# Shaping a minibinder for a GIY-YIG nuclease family protein

The target, a GIY-YIG nuclease family protein from Alphaproteobacteria: MRRWHKPIPLSKLHAGRVPDTPGVFVLLEDEGNLASVLKISPARSLKRSFERELDPPAGYQPAYPSALMFFETFSEVAEAERLLNEYKRRHGRNPALNSPY

The starting binder, 82 residues long: SNEAEIAKYPNLTEEQRDKLEFYLFSISYLKMTTPQLRRKLREAIRAGDRAKAREARDLLIQGIRELRASLRAKREFIRRVQ

Co-folded model of the target and the binder:
């Protein structure tokens, strides 16, 4: 099991809980359900990515995240690709808020 | 402590325990940061920095609202699982 930081509410008030470091983050639909994954992404700065995710893109989204969890790593791209591949192997698709392909 | 509060409810499912923990840590964090925001507001007012004062005030109001909402959500959650 990875050393995930427990879920944090997606709110500007909680940005101080997110380090300004590289890592992998996951958006969750349900903060009490770690399987409710909506997005898996690398980040050069977890804090800046957290802040960016506070303002979702305009228009329709298939689901709305409530929380973010993460772990720090300097191998963020490789780790995120590994997790996305594992997700796709299990579910036959990417997470709902990742790129549609 | 948050661990002690969770221990009061030994019959929670793993998902229920994770959700209670989420509320408790969120509440604890907001309680810790609210005095910091009040301090920032007072400092900005003293310095005559209207932009910083407005920002600190808006965050403080939002923080108080989120704290109240989190406390309500926790109470509602506990009532449902008892």
């Amino acid at each position: 099991m990875r050393r995930w930081h427990k879920p944090i509410p997606l709110s500007k008030l909680h940005a101080g809980r997110v380090p300004d470091t590289p890592g992998v983050f996951v958006l969750l639909e349900d903060e009490g359900n770690l399987a409710s994954v909506l997005k898996i992404s690398p980040a050069r700065s977890l804090k800046r990515s957290f802040e960016r995710e506070l303002d979702p893109p305009a228009g329709y989204q298939p689901a709305y995240p409530s929380a973010l969890m993460f772990f720090e790593t300097f191998s963020e791209v490789a780790e995120a690709e590994r997790l996305l591949n594992e997700y796709k192997r299990r579910h036959g698709r990417n997470p709902a808020l990742n790129s549609p392909y | 402590s948050n661990e002690a509060e969770i221990a009061k409810y030994p019959n929670l499912t793993e998902e229920q325990r994770d959700k209670l923990e989420f509320y408790l840590f969120s509440i604890s964090y907001l309680k810790m940061t609210t005095p910091q925001l009040r301090r920032k507001l007072r400092e900005a007012i003293r310095a005559g920095d209207r932009a910083k004062a407005r920002e600190a005030r808006d965050l403080l109001i939002q923080g108080i609202r989120e704290l109240r909402a989190s406390l309500r959500a926790k109470r509602e959650f506990i009532r449902r699982v008892q």

The site on the target spans a loop from Lys6 to Ser11, helical residues between Lys12 and Arg17, a loop from Asp30 to Leu34, and Ala67 in a strand. The binder faces it with helices 2 and 3.

All structures and effects here come from computer predictions of the interface, not from measurements. Every swap is made in the binder, and each variant is compared with the reference, the best design so far.

## 1. What does Thr33→Tyr do?

It is predicted to stabilize the complex. Thr33, in helix 2, makes no lasting contact, whereas tyrosine reaches the target's Leu13, probably covering more of that hydrophobic side chain. This variant becomes the reference.

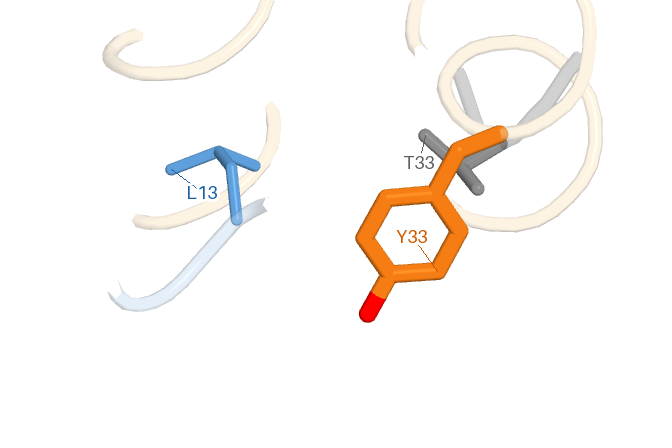
Thr33→Tyr beside target Leu13, with the old side chain gray, the new one orange and target residues blue. Dashes in these pictures mark polar contacts in a single prediction; the discussion ignores those that don't recur across predictions.

## 2. How does Phe22→Tyr + Tyr33→Phe + Gln62→Glu fare?

It underperforms badly in silico. Tyr22, in helix 2, loses phenylalanine's contacts with target Ile8 and Ala67, while Glu62, in helix 3, only grazes the target Leu13 that glutamine rested against. Phe33 still meets that leucine, and binder Glu66 gains a hydrogen bond to target His14. Looser packing may explain the drop, but no single swap can be blamed.

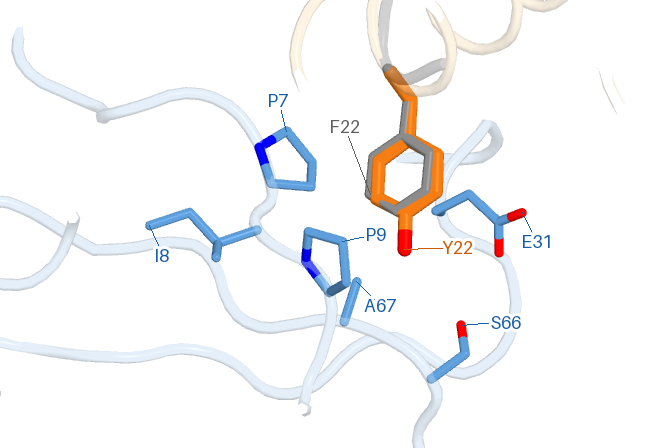
Phe22→Tyr with target Pro7, Ile8, Pro9, Glu31 and Ala67.

## 3. What follows from Glu15→Gln + Phe25→Glu + Ser70→Ala?

The variant outperforms the reference in silico and replaces it. Glu15, in helix 2, lies against target Gly32 and near the like-charged Asp30; neutral glutamine settles against target Asn33 instead. Position 25 skims target Arg17 before and after, and position 70 stays off the interface. Relief of charge repulsion is plausible, though the swaps share the credit.

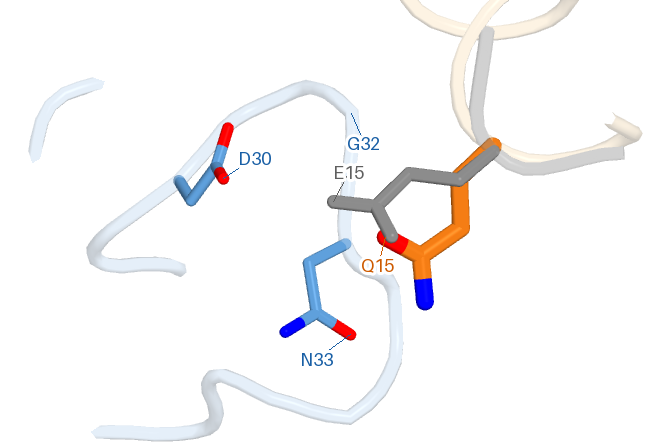
Glu15→Gln with target Asp30, Gly32 and Asn33.

## 4. Does Arg79→Ala matter?

The predicted stability is essentially unchanged. Neither side chain at this helix 3 position keeps contact with the target, so there is apparently little to gain or lose. The reference retains Arg79.

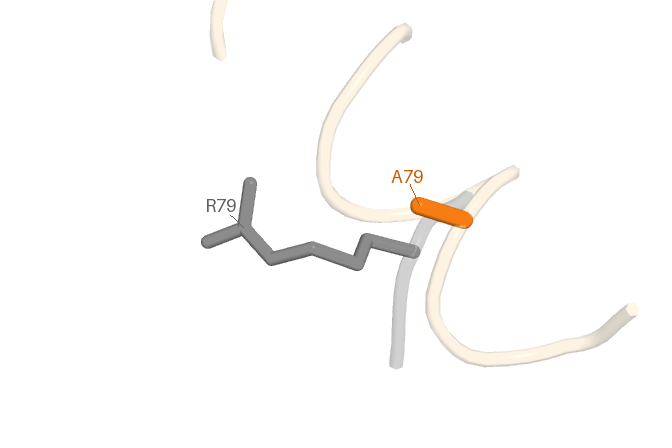
Arg79→Ala, with no target residue close enough to draw.

## 5. What comes of Ser26→Thr + Leu30→Thr?

The pair is predicted to destabilize the complex strongly. In helix 2, Thr26 sits closer against target Pro9 and His14 than serine does. Thr30, however, keeps only target Leu13, giving up leucine's contact with His14, and binder Lys19 leaves target Glu31. Shorter, more polar threonine may be a poor substitute for leucine.

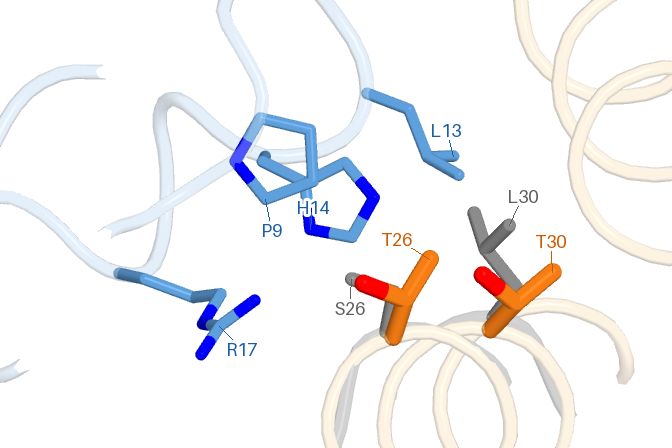
Ser26→Thr + Leu30→Thr with target Pro9, Leu13, His14 and Arg17.

## 6. How does Tyr33→Ile compare?

It roughly ties with the reference in silico. Isoleucine leans on target Leu13 just as tyrosine does, suggesting that hydrophobic bulk matters here more than a ring or hydroxyl. Tyr33 stays.

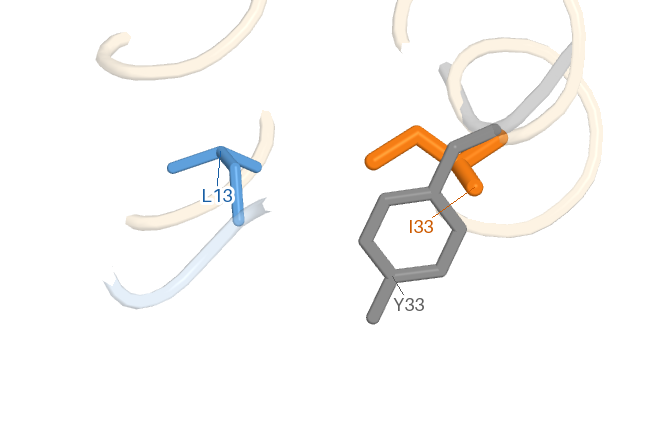
Tyr33→Ile beside target Leu13.

## 7. What happens with Tyr33→Pro + Leu59→Ile + Glu66→Thr?

This variant falls far short in silico, and it docks differently. The original residues hold target Ser11, Lys12 and Leu13, with Glu66 hydrogen-bonding to the serine. Now Ile59 meets target Pro22 and Phe74, Thr66 meets target Glu76, and Pro33 makes only glancing contacts elsewhere. Proline may distort helix 2, and threonine may be too short for the original hydrogen bond.

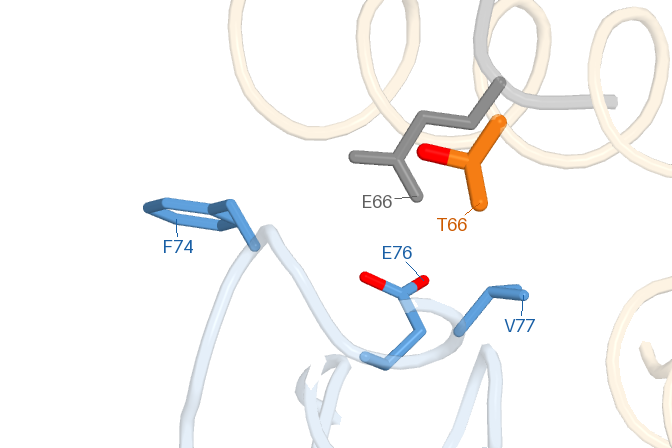
Glu66→Thr with target Phe74, Glu76 and Val77, the reference binder overlaid on the variant's pose.

## 8. What is the effect of Phe22→Tyr + Tyr29→Asp?

Severe destabilization is predicted, with no reliable placement of the binder. In the reference, Phe22 nestles against the target's Pro7–Pro9 stretch, and Tyr29, also in helix 2, covers target His14 and Arg17. Aspartate could complement arginine's charge but lacks the ring's broad surface, a possible cause of the loss.

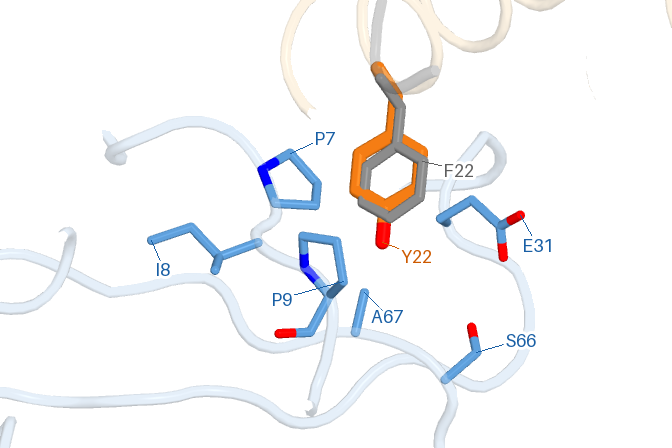
Phe22→Tyr with target Pro7, Ile8, Pro9, Glu31 and Ala67, the variant overlaid on the reference pose.

## 9. Where does Leu30→Ala lead?

This lone swap is predicted to destabilize the complex greatly. Leucine fits against target Leu13 and His14, while alanine merely brushes Leu13. Binder Gln62 also loses target Leu13, and binder Lys19 loses target Glu31. Leucine's bulk thus seems to support packing beyond its own neighbors.

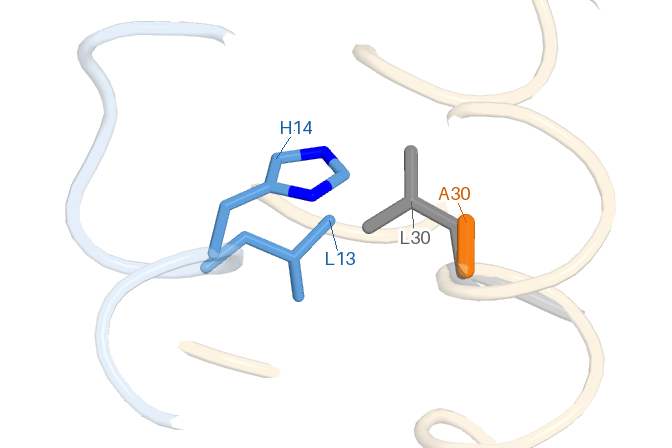
Leu30→Ala with target Leu13 and His14.

## 10. How does Lys19→Met + Gln62→Leu perform?

In silico, it underperforms by a wide margin. Lys19, in helix 2, forms a salt bridge with target Asp30 and touches Glu31 and Gly32; uncharged methionine keeps only the glycine. Leu62 retains target Leu13 and adds Lys12. The missing charge pair is the likelier cause, though it is not tested alone.

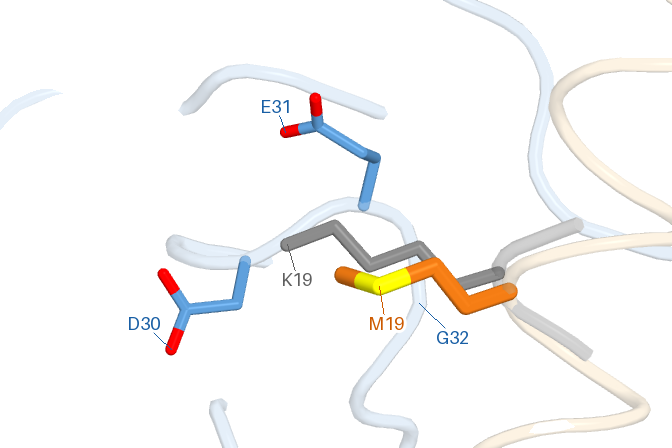
Lys19→Met with target Asp30, Glu31 and Gly32.

## 11. What does Lys19→Arg + Leu30→Phe bring?

The complex is predicted to be far less stable, and its arrangement is uncertain. Arginine preserves the charge that pairs with target Asp30, and phenylalanine remains hydrophobic where leucine meets target Leu13 and His14. Both are larger, so fit may be the problem, but no dependable contacts confirm it.

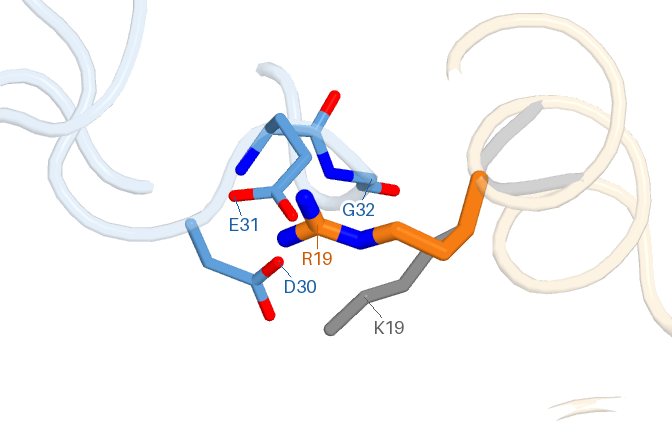
Lys19→Arg with target Asp30, Glu31 and Gly32, the variant overlaid on the reference pose.

## 12. What changes with Phe22→His?

The variant underperforms heavily in silico. Histidine touches target Lys6 and hydrogen-bonds to Glu31, but abandons Pro7, Ile8, Pro9 and Ala67. Binder Lys19 loses its salt bridge, and binder Gln15 leaves target Asn33. New polar links from binder Tyr29, Glu55 and Glu66 to target Leu13, Lys12 and His14, respectively, do not compensate. This largely nonpolar patch appears to need a hydrophobic ring.

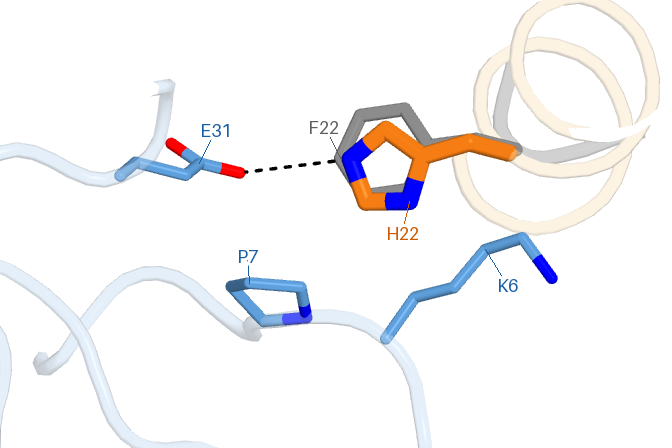
Phe22→His with target Lys6, Pro7 and Glu31, the reference binder overlaid on the variant's pose.

## 13. What results from Phe22→Tyr + Glu25→Asp + Gly63→Ala?

The combination is predicted to destabilize the complex. Tyr22 keeps phenylalanine's contacts this time, Asp25 trades a faint contact with target Arg17 for a salt bridge to Lys6, and Ala63, in helix 3, closes up against target Leu13. These contacts do not explain the decline. Partly burying tyrosine's hydroxyl could carry a cost, but that swap is never isolated.

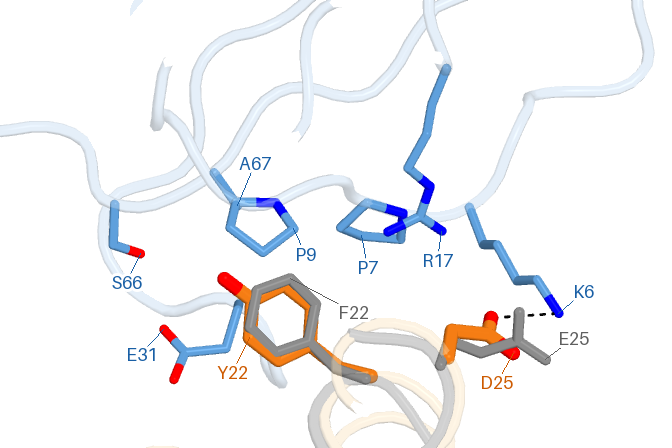
Phe22→Tyr + Glu25→Asp with target Lys6, Pro7, Pro9, Arg17, Glu31 and Ala67.

## 14. How does Asp18→Asn + Glu21→Asp turn out?

The pair is predicted to stabilize the complex, and both helix 2 swaps enter the reference. Asp18 only skims target Gly32 and Leu34, whereas Asn18 rests on Gly32 and hydrogen-bonds to its backbone. Binder Lys19 leaves that glycine, and Asp21 preserves the salt bridge to target Lys6. A neutral amide that can donate a hydrogen bond may suit this acidic loop, though either swap could contribute.

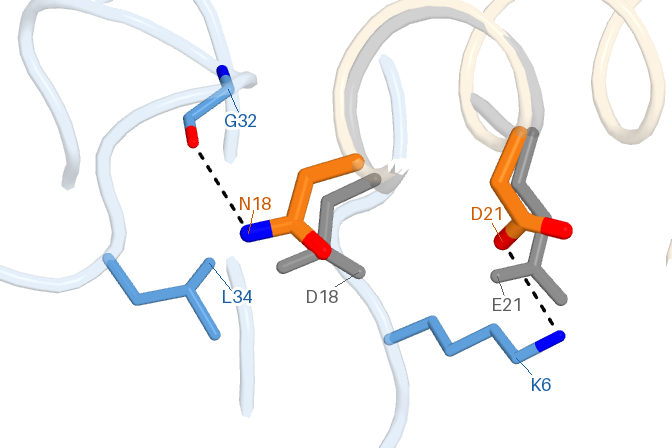
Asp18→Asn + Glu21→Asp with target Lys6, Gly32 and Leu34.

## 15. What does Asp21→Pro + Glu25→Tyr + Leu30→Ile yield?

It underperforms drastically in silico, without a trustworthy binding arrangement. Proline removes the charge that pairs with target Lys6 and may kink helix 2. Tyrosine adds bulk where glutamate grazes target Lys6 and Arg17, and isoleucine reshapes the side chain facing target Leu13 and His14. Any of these could be responsible.

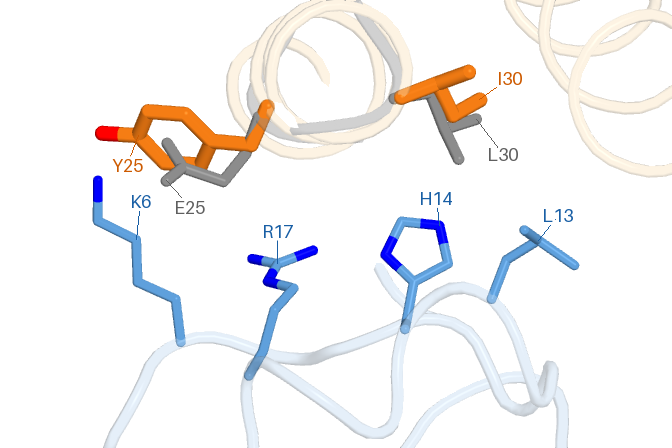
Glu25→Tyr + Leu30→Ile with target Lys6, Leu13, His14 and Arg17, the variant overlaid on the reference pose.

## 16. How does Asp21→His + Phe22→Arg + Leu30→Glu compare?

A large destabilization is predicted, and the binder's position is unresolved. The swaps remove the acidic partner of target Lys6 and put charges where hydrophobic side chains cover target Pro7–Pro9 and Leu13. Burying charges against nonpolar surfaces is generally costly, which may apply here.

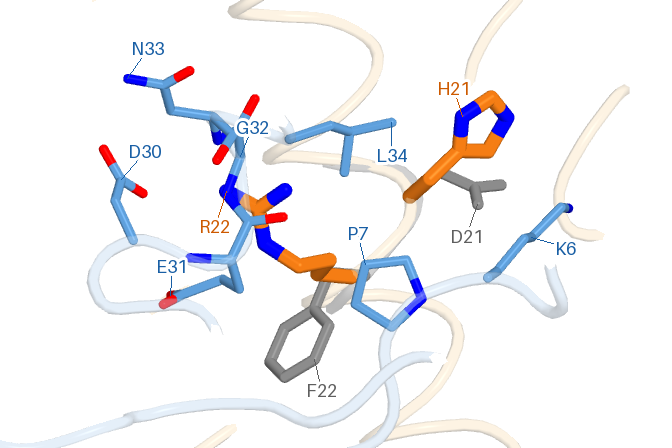
Asp21→His + Phe22→Arg with target Lys6, Pro7 and Asp30–Leu34, the variant overlaid on the reference pose.

## 17. What happens with Gln15→Asp + Phe22→Leu + Gln62→Met?

The variant trails the reference by far in silico. Asp15 loses target Gly32 and Asn33, Leu22 retains only target Glu31, and Met62 keeps target Leu13 but not Lys12. Binder Asn18 loses its hydrogen bond and binder Lys19 its salt bridge, although binder Tyr29 gains a bond to the target's Leu13 backbone. Renewed charge repulsion and the missing ring may both contribute.

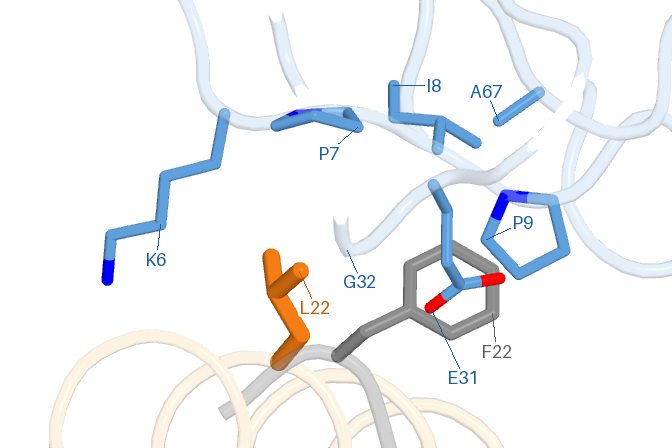
Phe22→Leu with target Lys6–Pro9, Glu31, Gly32 and Ala67.

## What does this target want from a binder?

The best design is variant 14, carrying Glu15→Gln + Asp18→Asn + Glu21→Asp + Phe25→Glu + Thr33→Tyr + Ser70→Ala. It far outperforms the starting binder in silico, and its interface is predicted with confidence.

Its sequence: SNEAEIAKYPNLTEQQRNKLDFYLESISYLKMYTPQLRRKLREAIRAGDRAKAREARDLLIQGIRELRAALRAKREFIRRVQ

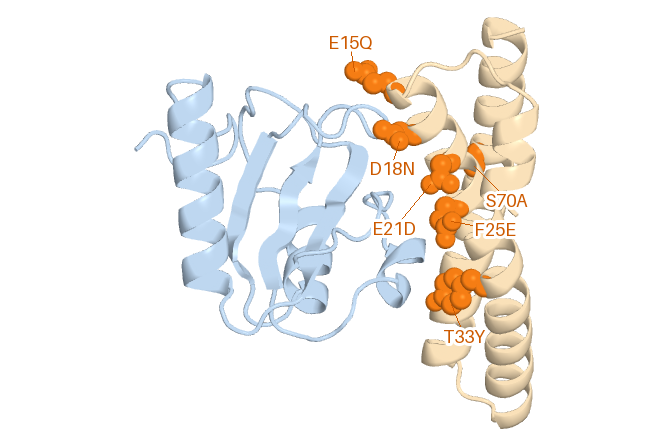
The final complex, with the target pale blue, the binder pale orange and side chains that differ from the start as orange spheres.

The predictions favor a hydrophobic center on helix 2: Phe22 against target Pro7–Pro9 and Ala67, Leu30 against target Leu13 and His14, and tyrosine or isoleucine at 33 over that same leucine. Single swaps support these choices directly.

With less direct evidence, they favor Tyr29 over target His14 and Arg17, Lys19 paired with target Asp30, an acid at 21 paired with target Lys6, and neutral amides at 15 and 18 beside target Gly32. On helix 3, Leu59, Gln62 and Glu66 cover the target's Ser11–Leu13 stretch.

The predictions argue against replacing Phe22 or Leu30, neutralizing Lys19, placing acids beside the target's Asp30 loop, or putting proline in helix 2. Extra polar bonds do not appear to make up for lost hydrophobic packing.